The target is a GFA family protein from Sphingomonas.

Target sequence: MSVRPTNIELPGPSPAVVACHCIACQRRSGSPFGVLAYYPEDLLTVAGEGKRFERATDEGNRFETVFCPECGSTVYGRTAKHPSMIGVAVGAIADPAFPAPVRSVWEESMHHWVTLPREVQHFAKGRV

Starting nanobody (VHH), numbered sequentially rather than by an antibody scheme: QLQLVESGGGLVQAGGSLRLSCTASGSAYLMGWFRQGPGKEREFVASIDVSDGRTYYVDSVKGRFTISRDNAKNTLYLQMNSLKSEDTAVYYCAAIASYNVVSKAHWGKGTRVTVSS

Folding the sequences together gives this model.
């Protein structure tokens, strides 16, 4: 499945879909929470250009995002904590059948009206 | 360490069939096949989600290739029918291990498929 406008070819769904409620992920996504699907980098084919942006996470780790300069959409991110992993923005995949999150992190800043699938693992902060 | 061993490659005439196998030494979340043709980058071919059995294919192989898995043997298969010269490549088995955090893909050594016209 392809992710546009930066062309990333995905080998199928990720087993590591994560909803993050931290303030930075809310701002990055422009939504009550961000959702990333994590893949090993060497399973992805990335073509095209994107613009990079880097910030510190609430745990002090560096997080880099790549977004489309033509439309402004975040396409993927990387954290220094897991350097061989790519977090692909589920909104950029734009597939309503994409699997639900398996983890929900930084719920201490979660909007009170958000409800997640029952089987999700819940974390007040990042996963240790 | 998850190890993947492929077999089943060979020389076949266009229109023919081959079945590739990949035996895994441990548990995987997503297993799949990639291929690298002469002078080309490695590309995704097919995958199967081990948890629910859903399959995914690159468009160029849909209807010709079928991925499947034997859970008891921990073995992944790729049935390749109606082979074309464009399918000539080294085929690699790949997997994401079943750990809580997806960390690194695991790769087999590859098995060569040559389709002659």

Nothing here is measured in a lab: every structure is computed, and every effect is called from the predicted interface.

Round 1 tries Asn100Gln, and with the starting design as the reference, the predicted outcome for binding is a loss. The binder's Asn100 makes a backbone hydrogen bond to target Arg103, whereas with glutamine the nanobody cannot be placed on the target with confidence. The edit keeps the amide and adds only a methylene, so a backbone contact does not readily explain the result. Asn100 stays.

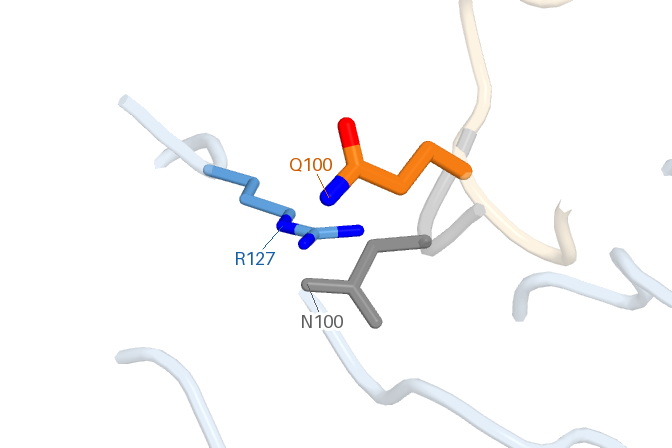
Asn100Gln laid onto the reference pose near target Arg127, with the old side chain in gray, the new one in orange and the target in blue. In every panel, a dashed line is a polar contact in that particular model; a bond that most other predictions lack is treated as absent in the text.

In round 2, if Tyr56Trp + Ala105Tyr is made, the nanobody is expected to bind worse. In the reference, Tyr56 lies against target Gly12 and Pro13, and Ala105 against target Pro40 and Leu43. The variant has no reliable pose. Both edits add bulk where the surfaces already meet, so crowding is a reasonable guess, though either could be responsible. Neither is kept.

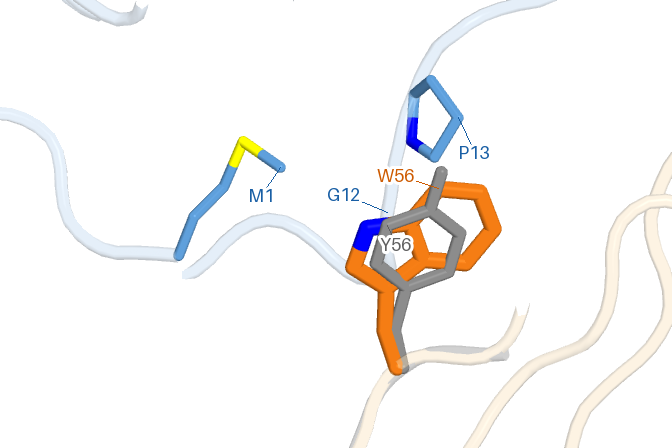
Tyr56Trp laid onto the reference pose, with target Met1, Gly12 and Pro13.

Round 3 makes Ser103Thr, which would seem to leave predicted affinity lower. The binder's Ser103 forms a backbone hydrogen bond with target Ser84, and with threonine the docking becomes uncertain. A β-branched side chain restricts the main chain, and may disfavor the conformation this stretch adopts against the target. The serine remains.

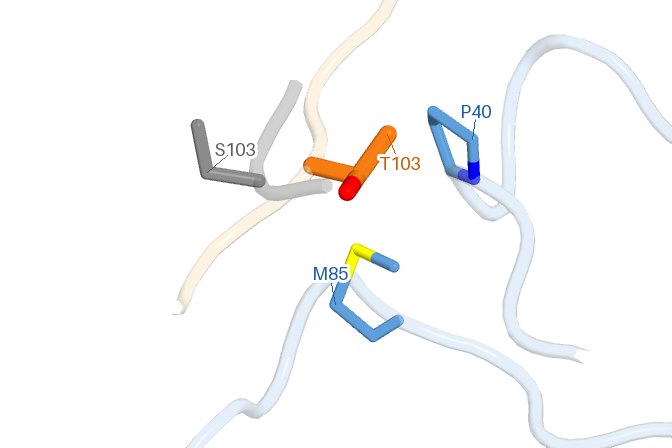
Ser103Thr superimposed on the reference pose, beside target Pro40 and Met85.

As a result of Ser47Leu in round 4, computed affinity decreases. The binder's Ser47 hydrogen-bonds to the backbone of target Pro11, and the leucine variant finds no convincing placement. Leucine has no hydroxyl to offer and needs more room, so it probably both removes the bond and holds the target strand away. The reference is unchanged.

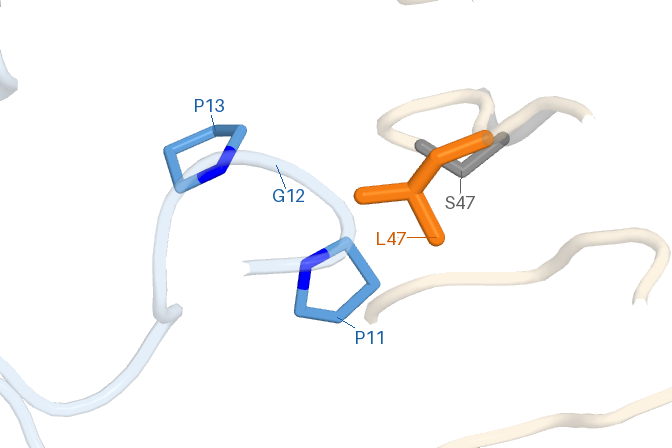
Ser47Leu laid onto the reference pose, with target Pro11, Gly12 and Pro13.

For Asn100Glu in round 5, the modelled binding outcome against the reference is a gain. The backbone hydrogen bond from Asn100 to target Arg103 goes, and Glu100 settles on no consistent partner, so the contacts do not account for the improvement. The useful comparison is glutamine, which is nearly the same shape but neutral, and which fares worse. That points to charge, plausibly an attraction to target Arg103 and Arg127 nearby. Asn100Glu becomes part of the reference.

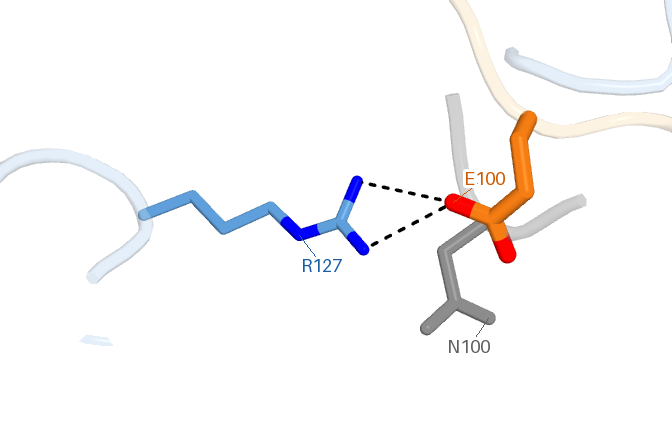
Asn100Glu, shown with target Arg127.

If Tyr99Pro + Glu100Phe is made, as in round 6, the nanobody is predicted to bind far worse. Neither original residue holds a persistent contact with the target, yet the variant loses any well-defined pose. Phenylalanine gives up the negative charge, while proline removes a backbone NH and constrains the binder's CDR3 loop. Either could do the damage, and both are dropped.

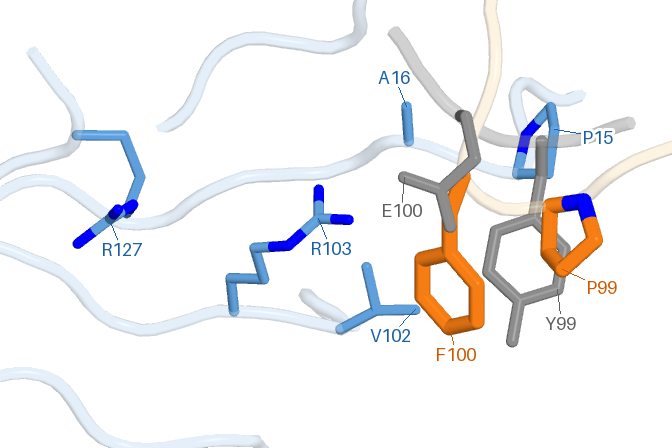
Tyr99Pro + Glu100Phe, with target Pro15, Ala16, Val102, Arg103 and Arg127.

In round 7, it would seem that Asp49Ile leaves modelled affinity higher. The binder's Asp49 only grazes target Pro13, whereas Ile49 packs against it. A proline ring offers a carboxylate nothing in return for shedding water, so an aliphatic side chain is likely the more suitable neighbor. Elsewhere, binder Tyr29 gains a hydrogen bond to the backbone of target Pro13 and binder Val102 meets target Met85, while binder Tyr56 loses a contact with target Met1. Ile49 is carried forward with Glu100.

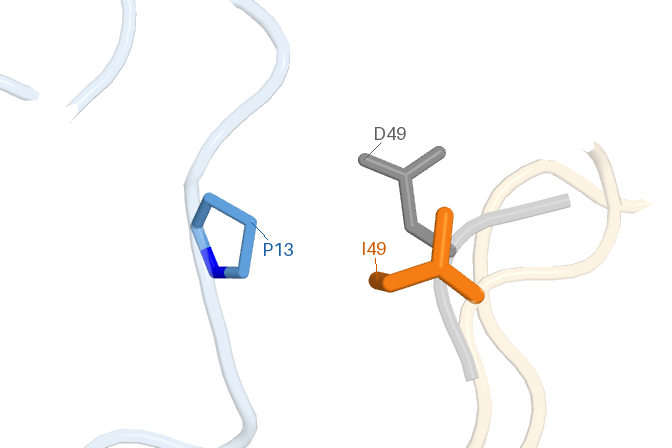
Asp49Ile, shown with target Pro13.

Round 8 brings Tyr29Met + Lys104Ile, and predicted affinity decreases sharply as a result. Besides its hydrogen bond to the target's Pro13 backbone, Tyr29 rests on target Ser14 and Pro15, while Lys104 merely brushes target Pro40 and Ser84. The variant cannot be docked with confidence. Tyr29 has more to lose, and methionine supplies neither ring nor hydroxyl, but replacing a lysine with a β-branched hydrophobe could also upset CDR3. The pair is set aside.

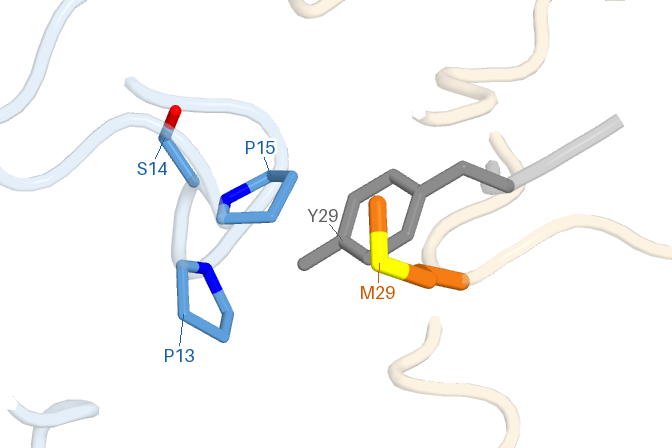
Tyr29Met, with target Pro13, Ser14 and Pro15.

The computed outcome for Ala94Ser in round 9, compared with the reference, is a loss in binding. Alanine and serine alike make only glancing contact with target Leu43, so the contacts offer no explanation. A hydroxyl may simply be unwelcome beside this nonpolar patch. The binder keeps Ala94.

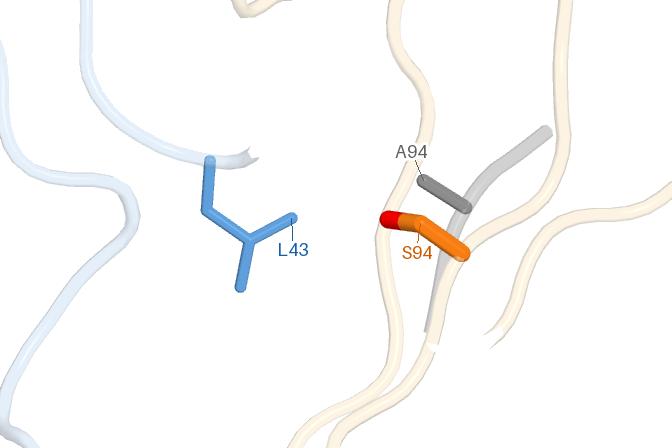
Ala94Ser, shown with target Leu43.

If Tyr29Ala is made in round 10, the nanobody is expected to bind less well. Ala29 has no lasting contact with the target, so the hydrogen bond to its Pro13 backbone and the packing against its Ser14 and Pro15 are gone. Binder Ser47 picks up packing with target Pro11, and binder Tyr56 with target Met1, while binder Val102 leaves target Met85. With no second edit to confuse matters, this suggests that the tyrosine side chain contributes something those adjustments cannot replace. Tyr29 stays.

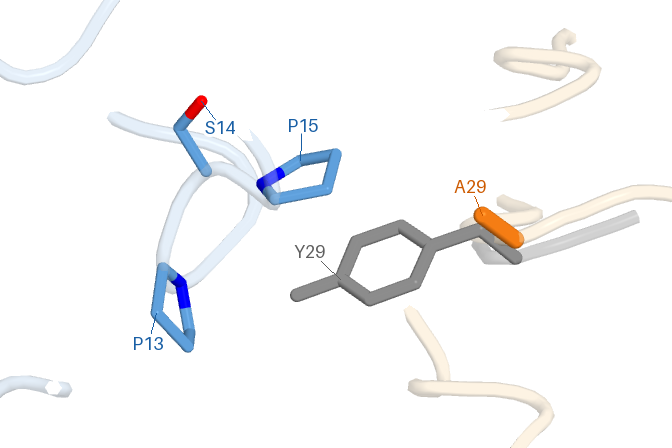
Tyr29Ala, with target Pro13, Ser14 and Pro15.

Round 11 tries Ser47Tyr, which appears to leave predicted affinity much lower. Where the serine hydrogen-bonds to the backbone of target Pro11, tyrosine yields no trustworthy complex. It does carry a hydroxyl, but at the far end of a rigid ring. Taken with leucine, this implies a tight site that suits a short polar side chain, and Ser47 is retained.

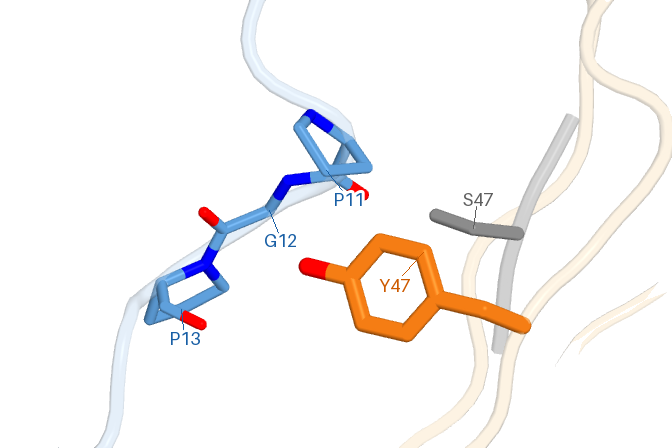
Ser47Tyr, with target Pro11, Gly12 and Pro13.

As a result of Leu30Asn in round 12, modelled affinity falls steeply. The binder's Leu30 sits against target Pro11, and with asparagine the binding mode is no longer well defined. The two side chains are of broadly similar size and branching, so the likely cause is polarity, with an amide replacing hydrocarbon next to a proline ring. Leu30 remains.

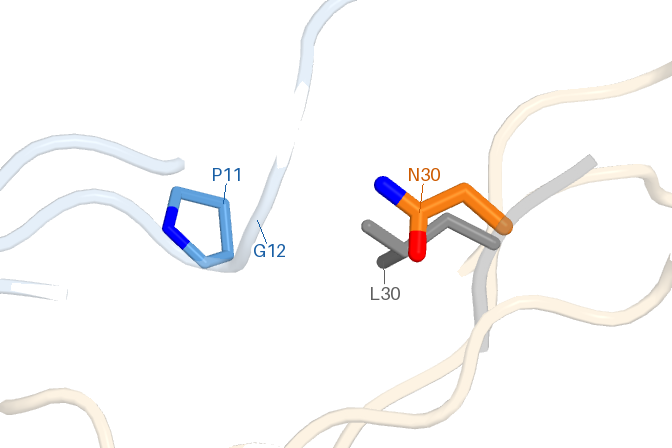
Leu30Asn superimposed on the reference pose, with target Pro11 and Gly12.

For Ala94Leu + Ser103Gly in round 13, the predicted binding outcome relative to the reference is a loss. Leu94 packs against target Leu43, which alanine hardly reaches. Ser103 skims target Pro40 and Ser84 in the reference, and Gly103 skims Pro40 and Met85 instead. Binder Ser47 and Tyr56 also gain packing with target Pro11 and Met1, respectively. More contact evidently need not make a better design. The leucine may crowd its neighbors or the glycine may loosen the loop, but the pairing cannot tell us which. Neither edit goes forward.

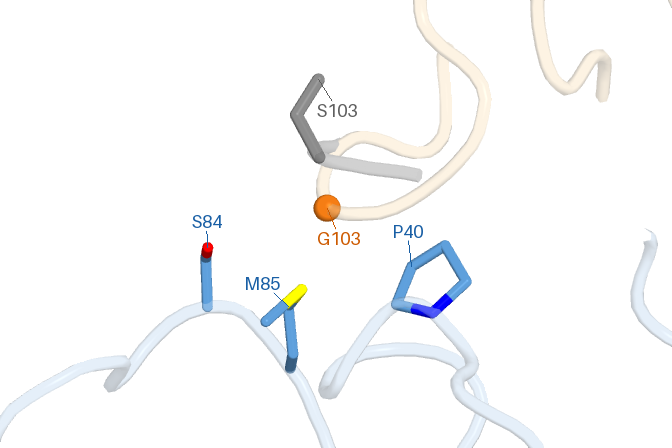
Ser103Gly, with target Pro40, Ser84 and Met85.

In round 14, if Ile49Phe is made, the nanobody is predicted to bind far worse. Ile49 fits against target Pro13, while the phenylalanine variant has no dependable pose. Aromatic rings often stack well on proline, but this one may lack the room. With isoleucine ahead of both aspartate and phenylalanine, the position seems to call for a hydrophobe of moderate size, and Ile49 stays.

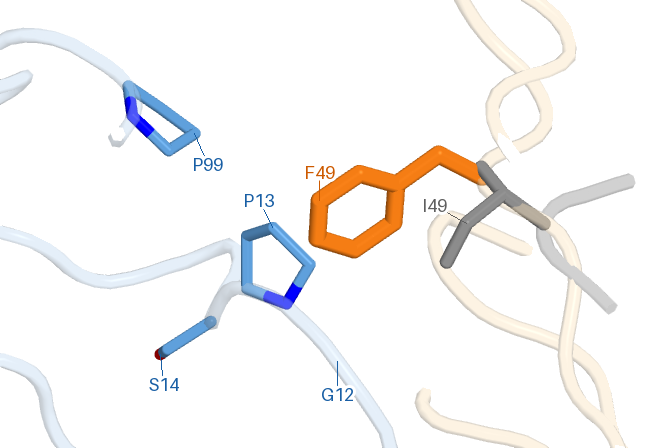
Ile49Phe, with target Gly12, Pro13, Ser14 and Pro99.

Round 15 makes Ser98Gly + Ala105Gly, and it would seem that computed affinity ends up higher. Ser98 has no regular partner on the target, whereas Gly98 just reaches its Pro15. At binder position 105, packing against target Pro40 and Leu43 gives way to a backbone hydrogen bond with target Asp42. Binder Ile96 gains packing with target Pro15, and Glu100 gains a salt bridge with target Arg127. In exchange, binder Tyr29 loses its hydrogen bond to target Pro13, and binder Val102 its contact with target Met85. The glycines may let CDR3 settle more comfortably on the target, though neither can be credited alone. Both are kept.

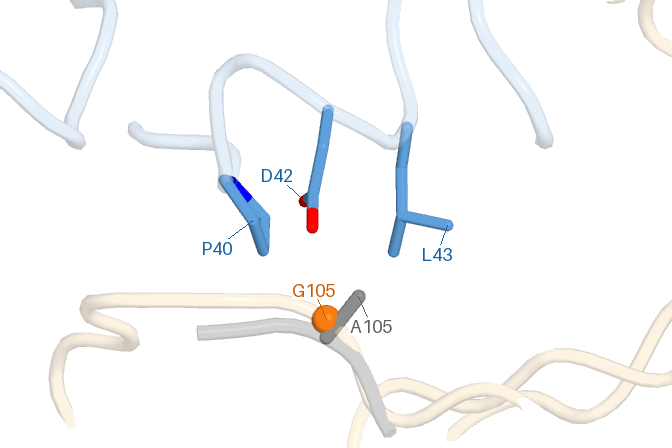
Ala105Gly, with target Pro40, Asp42 and Leu43.

The best design of the series carries Asp49Ile + Ser98Gly + Asn100Glu + Ala105Gly. It ranks far above the start in predicted binding, and its interface is modelled with moderate confidence.

Final sequence: QLQLVESGGGLVQAGGSLRLSCTASGSAYLMGWFRQGPGKEREFVASIIVSDGRTYYVDSVKGRFTISRDNAKNTLYLQMNSLKSEDTAVYYCAAIAGYEVVSKGHWGKGTRVTVSS

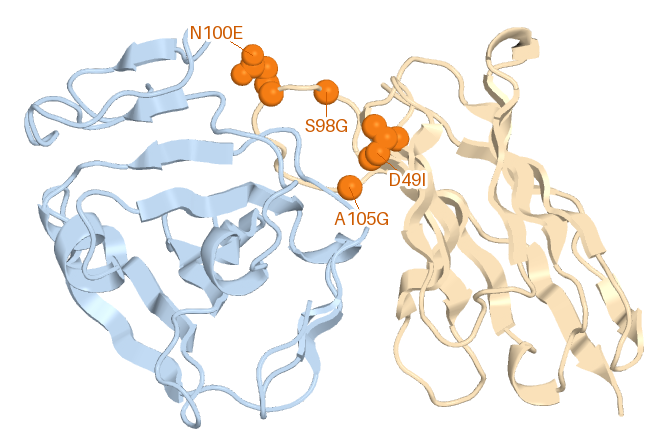
The whole final complex, with the target in pale blue, the binder in pale orange and the side chains that differ from the start as orange spheres.

What the predictions favor is a close, largely nonpolar fit along the target's proline-rich loop, from Glu9 to Ala16. Binder Leu30 and Phe44 cover target Pro11, binder Ile49 and Tyr56 meet target Pro13, and binder Tyr29 runs along target Pro13 to Pro15. Binder Tyr99 and Val101 continue the contact over target Pro15 and Ala16. The single edits support tyrosine at binder position 29, a hydrophobe at 30, a medium-sized aliphatic residue at 49, and a small hydrogen-bonding side chain at 47 to reach the target backbone.

On the target patch formed by Pro40 and the helical Asp42 and Leu43, the modelled interface is carried by binder Phe34, Ile96 and Trp107, none of which is varied here, together with the backbone of Gly105. Around them the predictions prefer alanine at binder position 94, serine at 103 and, as a pair, glycines at 98 and 105. At position 100 they favor an acidic side chain, which in the final design forms salt bridges with target Arg103 and Arg127. They argue against bulk at binder position 47, an aspartate or a phenyl ring at 49, polar replacements at 30 and 94, trimming Tyr29, and giving up the charge at 100.